# Side-chain replacements in a minibinder against a bacterial nucleotidyl transferase domain protein

The target is a bacterial polymerase nucleotidyl transferase domain-containing protein.

Target sequence: MADASGILVWNTREPLRGLTPEQFELALREKLRGRVKEAWLFGSWGSKNFGRDSDVDLLLVVQTEKSFLERARDFFDVMDLALEMDLLVYTPDEFNSLTDNPSPGFWTSVVASMKRVV

Starting binder: MTKEEIFERLKEALEALLRANGAPDVAGAVWSLSREPEDGDYVIETFRVAAIDADGRPFEVSQARRVRRR

Structure prediction before any mutation:
Amino acid sequence: MADASGILVWNTREPLRGLTPEQFELALREKLRGRVKEAWLFGSWGSKNFGRDSDVDLLLVVQTEKSFLERARDFFDVMDLALEMDLLVYTPDEFNSLTDNPSPGFWTSVVASMKRVV
Amino acid sequence: MTKEEIFERLKEALEALLRANGAPDVAGAVWSLSREPEDGDYVIETFRVAAIDADGRPFEVSQARRVRRR
Repeated sequence: MADASGILVWNTREPLRGLTPEQFELALREKLRGRVKEAWLFGSWGSKNFGRDSDVDLLLVVQTEKSFLERARDFFDVMDLALEMDLLVYTPDEFNSLTDNPSPGFWTSVVASMKRVV
Repeated sequence: MTKEEIFERLKEALEALLRANGAPDVAGAVWSLSREPEDGDYVIETFRVAAIDADGRPFEVSQARRVRRR
């Protein structure tokens, strides 16, 4: 996050905007209540390497007819919970297809690190 | 620009990029929102969408806005 261009960076970067990991999971669960079939945190969170410079990686499983590019529109309020968030939204069929026999690389890494929160 | 206007702009730009490269089918997408502090009462919000087409080719567009800190 540090930027040598003269832009001030926060001396204590807070990726969870002041919440503990437990408080963040609770807030996330409350925001998602009734809106998704499943929700998974992955990446550094699931690998227990989450730290000051981490972003939050969130995968939602939602039965939806929306195109891939439209799905995130409904979840900007969720994305606002963190300083930085990457959001993936899949249907149950898509999620099962991608995670049952994950391709090497990204999806293998997701499966190895994912932690269910809804 | 509102979040909704940025969202529509990025979606349209990515769709145009896919068409220009002969790759209309999207097989996955990651939307990202990040915030970086700026002096005073403002932050820079950056919206990004990274998509992969059915052939595994990646495409990405982004847009930033300056917003007042709450």

All structures and binding outcomes here are computed, not measured.

## Lys11Leu, Gly28Phe and Val49Phe

In the binder's first helix, Lys11 lies against target Leu69 and forms a salt bridge with target Glu70. Gly28, in its first strand, grazes target Phe68 and Tyr90, while Val49, in the second, grazes target Leu69.

The mutant ranks far worse than the start. Leu11 and Phe49 touch target Leu69, Phe28 reaches target Phe106 and Trp107, and the salt bridge disappears. The bulky rings may shift the fit.

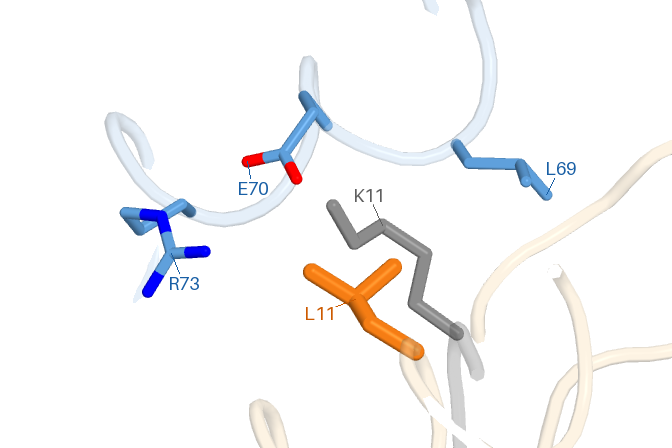
Lys11Leu beside target Leu69, Glu70 and Arg73, with the old side chain gray, the new one orange and target residues blue. Throughout, dashed lines are the polar contacts of just the one model drawn; some don't hold up in repeat predictions, and the text doesn't count them.

## Ala27Ile, Ser32Tyr and Leu33Arg

Along the binder's first strand, Ala27 brushes target Phe68, Ser32 hydrogen-bonds to target Asp86, and Leu33 rests on target Met79.

Predicted affinity falls sharply. Ile27 remains peripheral, Tyr32 bonds to target Glu84 instead, and Arg33 leaves the methionine to pair with target Asp80. The new polar contacts probably cannot repay the lost hydrogen bond and hydrophobic packing.

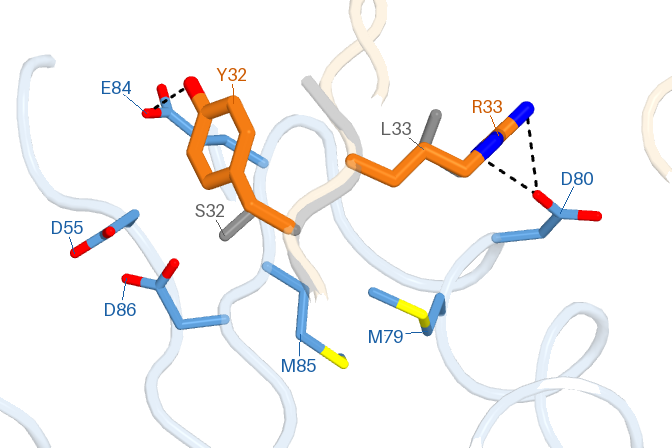
Leu33Arg and Ser32Tyr near target Met79, Asp80, Glu84 and Asp86.

## Phe7Asp, Glu8Asp and Arg69Pro

On the binder's helix, Phe7 nestles among target Glu70, Ala72, Arg73 and Phe76, and Glu8 pairs with that arginine. Binder loop residue Arg69 has no lasting contact.

By the model, this mutant is far less likely to bind, and it cannot be placed reliably. A small, charged aspartate is probably a poor substitute for the ring.

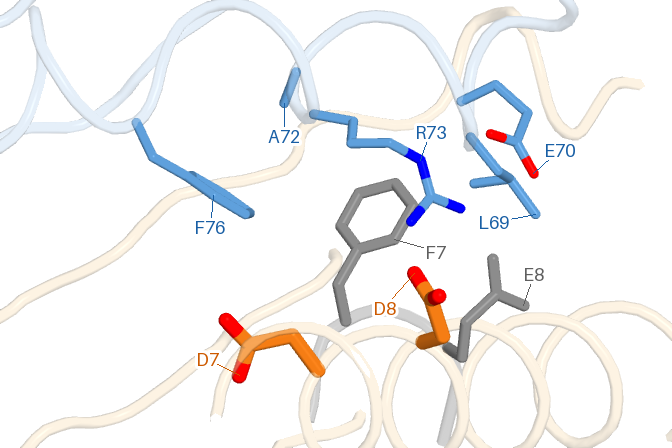
Phe7Asp and Glu8Asp laid onto the earlier design's pose, near target Glu70, Arg73 and Phe76.

## Phe7Ala and Leu14Ile

These helix replacements remove the same ring and reshape Leu14, which touches target Leu69.

Predicted binding is much weaker, again without a dependable pose. Alanine adds no charge, so losing the ring may be costly in itself, though Ile14 could contribute.

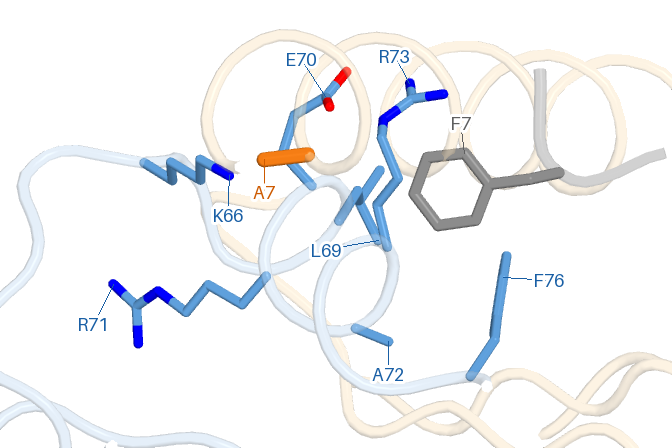
Phe7Ala laid onto the earlier design's pose, near target Glu70, Ala72, Arg73 and Phe76.

## Ala27Val and Arg35Thr

Ala27 skims target Phe68 at one end of the binder's first strand. At the other, Arg35 shares a backbone hydrogen bond with target Leu83 but sits near the positive target Arg17.

Predicted affinity rises, making this the best design so far. Thr35 keeps the backbone bond, packs against target Leu83 and hydrogen-bonds to target Arg17, while Val27 makes only glancing contact. Trading repulsion for a hydrogen bond is the likely benefit.

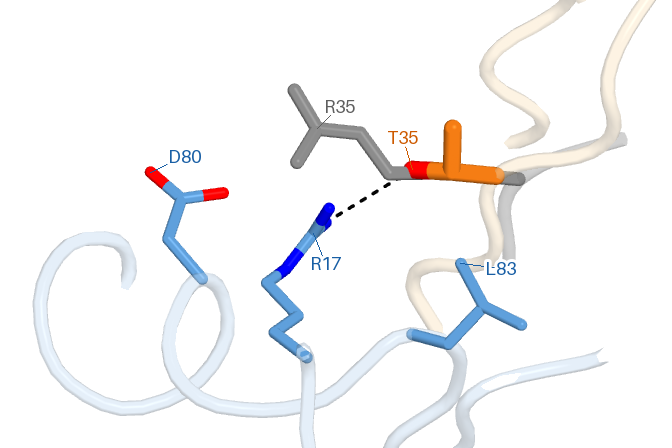
Arg35Thr beside target Arg17, Asp80 and Leu83.

## Lys3Arg and Val27Ala

Binder helix residue Lys3 touches target Phe76 and pairs with target Asp80. Val27 brushes target Phe68 and Tyr90.

The ranking hardly moves, and neither replacement is kept. Arg3 retains the salt bridge but loses the ring contact. That Ala27 can return suggests Thr35 supplies most of the preceding gain.

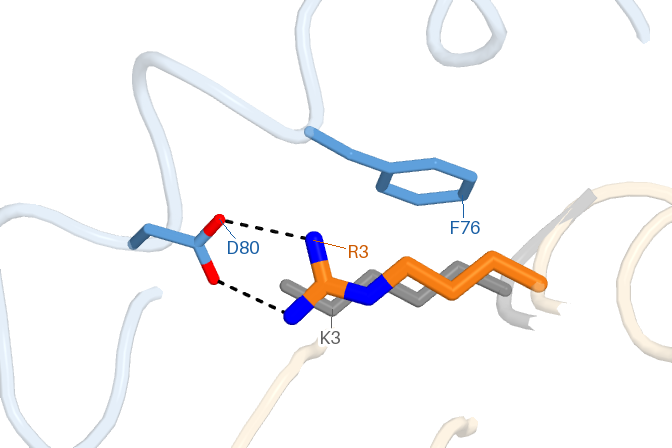
Lys3Arg with target Phe76 and Asp80.

## Glu8Leu and Thr35Val

Binder Glu8 pairs with target Arg73 while lying near target Glu70, and Thr35 hydrogen-bonds to target Arg17.

The pair is expected to reduce affinity. Leu8 finds no stable partner, and Val35 keeps the contacts with target Leu83 but lacks the hydroxyl to bond to the arginine. Either lost polar interaction could be responsible.

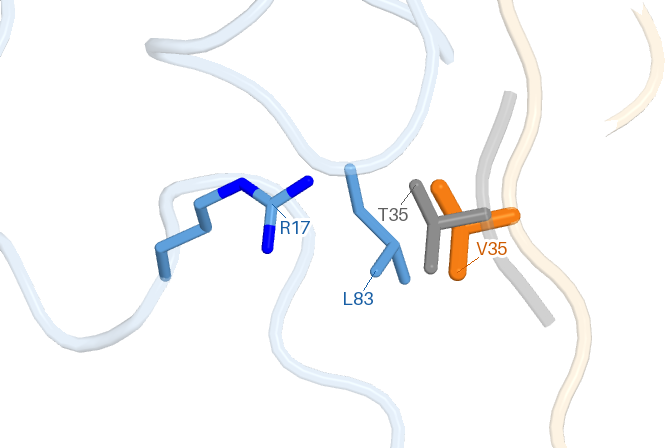
Thr35Val beside target Arg17 and Leu83.

## Lys3Arg, Ala29Asp and Val49Ala

Lys3 contacts target Phe76 and Asp80. In the binder's strands, Ala29 lightly touches target Phe68, Leu69, Leu87 and Leu88, and Val49 just reaches target Leu69.

This mutant ranks far worse and has no trustworthy pose. Since Arg3 is tolerated earlier, suspicion falls on placing Asp29's charge among hydrophobic residues, or on shrinking Val49.

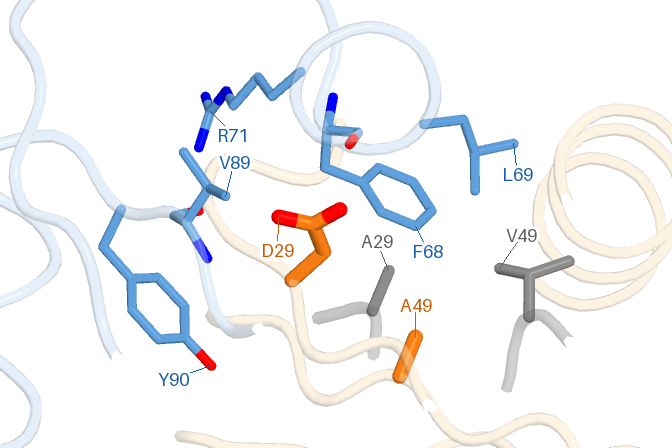
Ala29Asp and Val49Ala near target Phe68, Leu69 and Tyr90.

## Lys3Phe, Phe7Val and Lys11Ser

Along the binder's helix, Lys3 and Lys11 form salt bridges with target Asp80 and Glu70, respectively. Between them, Phe7 lies against the target's helical surface.

Predicted binding is weaker. Both bridges vanish, Phe3 touches target Phe76, Val7 reaches only target Arg73, and Ser11 bonds to the backbone of target Leu69. These contacts apparently do not cover the losses.

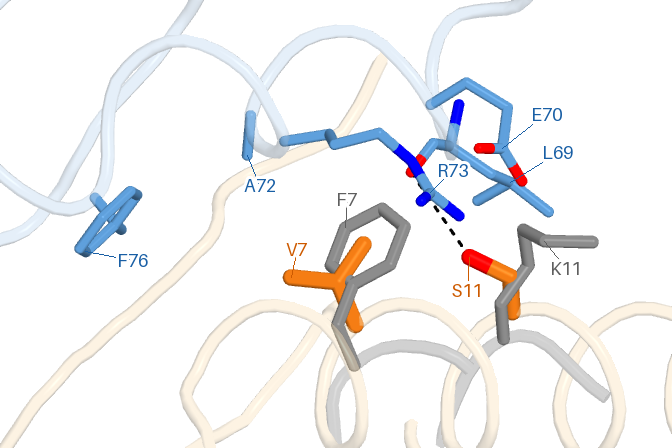
Phe7Val and Lys11Ser facing target Leu69, Glu70, Arg73 and Phe76.

## Lys11Val, Leu14Val and Gly28Asp

Binder Lys11 and Leu14 both touch target Leu69, with the lysine also pairing with target Glu70. Gly28 only skims target Phe68 and Tyr90.

The mutant ranks better and becomes the best design so far. Both valines pack against target Leu69, as does binder Val26, and Asp28 hydrogen-bonds to target Tyr90. Compact hydrophobic side chains may suit the leucine well enough to outweigh the lost salt bridge.

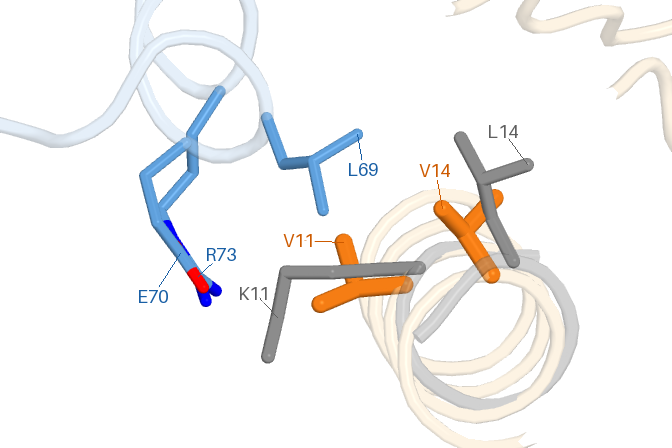
Lys11Val and Leu14Val near target Leu69, Glu70 and Arg73.

## Phe7His and Ala54Pro

Phe7 now contacts target Glu70, Arg73 and Phe76, whereas Ala54, in a binder loop, has no regular partner.

Predicted affinity is about level, and the mutant is not adopted. His7 keeps those contacts and bonds to the backbone of target Leu69, though binder Glu8 loses its salt bridge. Another flat ring seems able to fill this site.

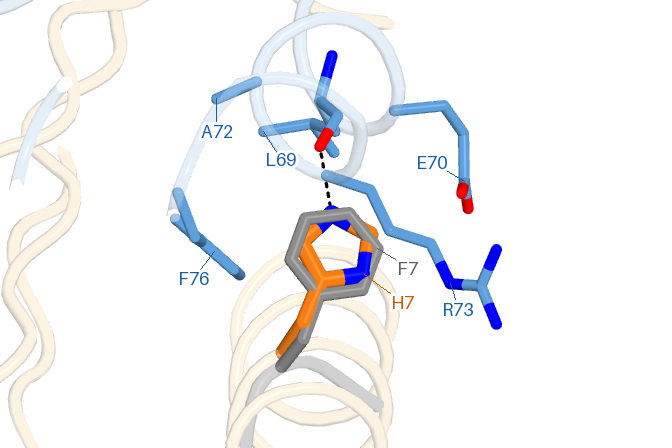
Phe7His among target Leu69, Glu70, Arg73 and Phe76.

## Phe7Val and Ser34Thr

Here the ring at binder position 7 gives way to a branched side chain. Ser34, lying against target Glu84 from the first strand, gains a methyl group.

Binding is less likely, by the model. Thr34 keeps its contact, but Val7 misses target Glu70, and binder Glu8 parts from target Arg73. Valine probably covers this surface less well than a ring.

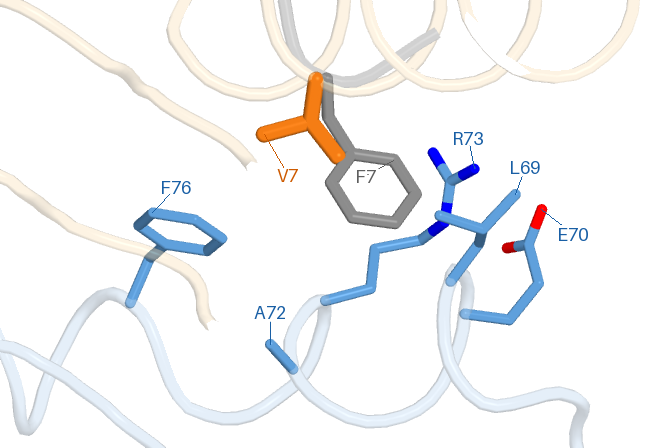
Phe7Val facing target Glu70, Arg73 and Phe76.

## Ser34Glu and Arg70Lys

Ser34 touches target Glu84, and binder loop residue Arg70 pairs with target Asp80 near target Arg17.

Predicted binding is essentially unchanged, so neither is carried forward. Glu34 still touches target Glu84 despite their like charges, and Lys70 makes no lasting contact. Losing an attraction and a repulsion together may even out at position 70.

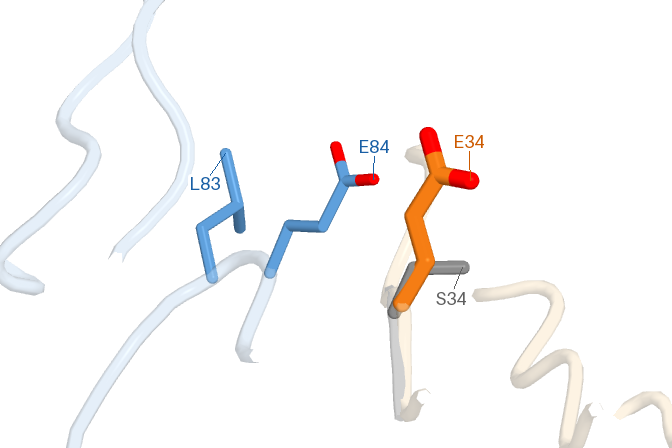
Ser34Glu beside target Leu83 and Glu84.

## Val27Tyr and Ser32Lys

In the binder's first strand, Val27 grazes target Phe68 and Ser32 hydrogen-bonds to target Asp86.

Predicted affinity falls steeply. Tyr27 stays marginal, while Lys32 lies against the aspartate without a hydrogen bond or salt bridge. As with Tyr32, a long side chain may be unable to reproduce serine's short-range bond, although position 27 changes in both mutants.

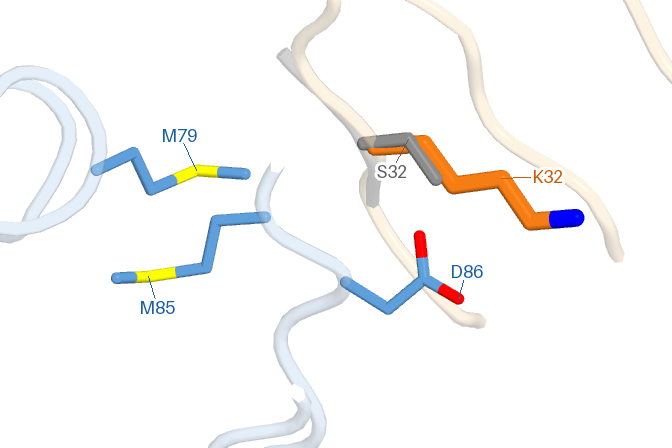
Ser32Lys near target Met79, Met85 and Asp86.

## Val11Gly, Glu45Gln and Arg70His

Binder Val11 rests on target Leu69. Glu45, in the second strand, lies near the like-charged target Asp80, the partner of binder Arg70.

The combination ranks worse. Gly11 scarcely reaches the leucine, Gln45 removes the repulsion, and His70 disengages. Because losing Arg70's contacts is tolerated earlier, glycine is the likelier cause, as it removes packing and can destabilize a helix.

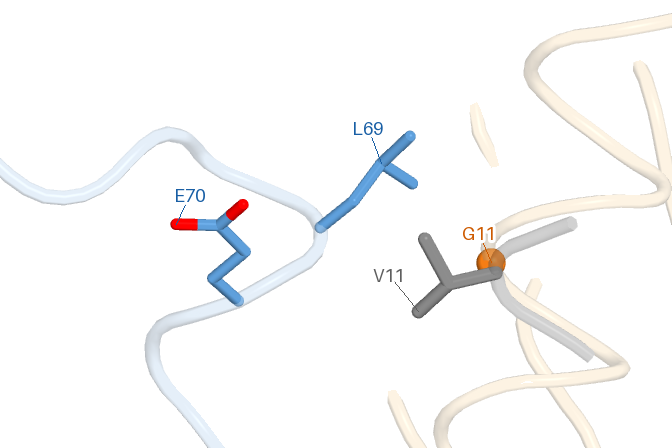
Val11Gly beside target Leu69 and Glu70.

## Glu4Asp and Asp28Gly

Binder helix residue Glu4 forms a salt bridge with target Arg73, and Asp28 touches and hydrogen-bonds to target Tyr90.

The mutant ranks about equally and is not retained. Asp4 preserves the bridge, while Gly28 gives up the hydrogen bond. That bond thus looks dispensable, hinting that the earlier gain owes more to the valines at 11 and 14.

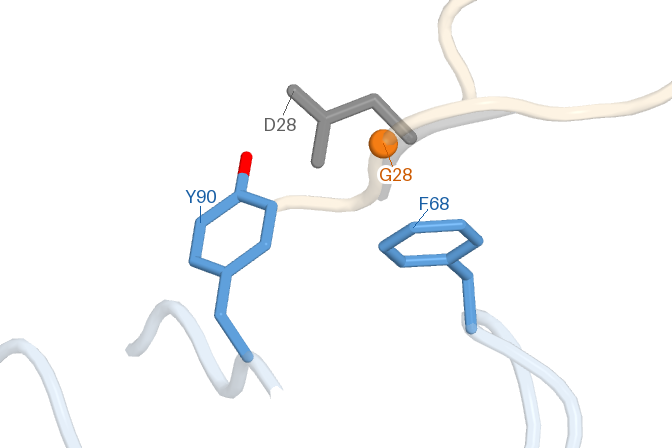
Asp28Gly near target Phe68 and Tyr90.

## The resulting design

The best design overall carries Lys11Val, Leu14Val, Ala27Val, Gly28Asp and Arg35Thr. It ranks far better than the start, and its interface is predicted with confidence.

Final binder: MTKEEIFERLVEAVEALLRANGAPDVVDAVWSLSTEPEDGDYVIETFRVAAIDADGRPFEVSQARRVRRR

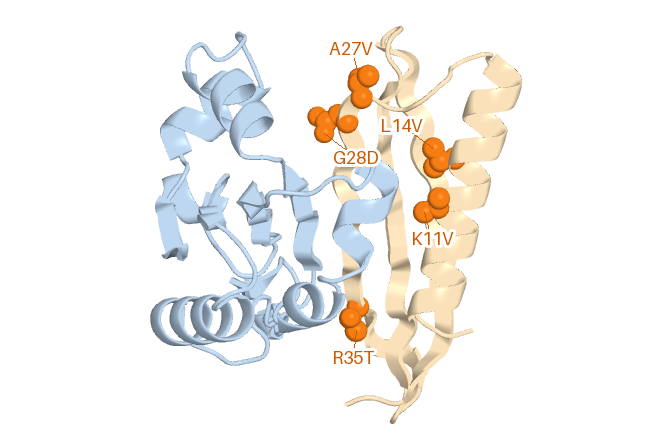
The whole final complex, with the target pale blue, the binder pale orange and side chains that differ from the start as orange spheres.

## What the predictions favor

The predictions favor a binder strand paired with the target's backbone, through Trp31, Leu33 and Thr35 to target Leu87, Met85 and Leu83. Small hydroxyl side chains appear to suit binder positions 32 and 35, facing target Asp86 and Arg17, and a hydrophobic one suits position 33, against target Met79. Trp31 also packs against target Ala72 and Phe76, but is never varied.

On the binder's helix, they favor a ring at position 7, against target Glu70, Arg73 and Phe76, and compact hydrophobic residues at 11 and 14, around target Leu69.

Since the replacements come in groups, the cautions are inferences: avoid small non-aromatic residues at binder position 7, glycine at 11, charge at 29 or 33, long side chains at 32, and a positive charge at 35.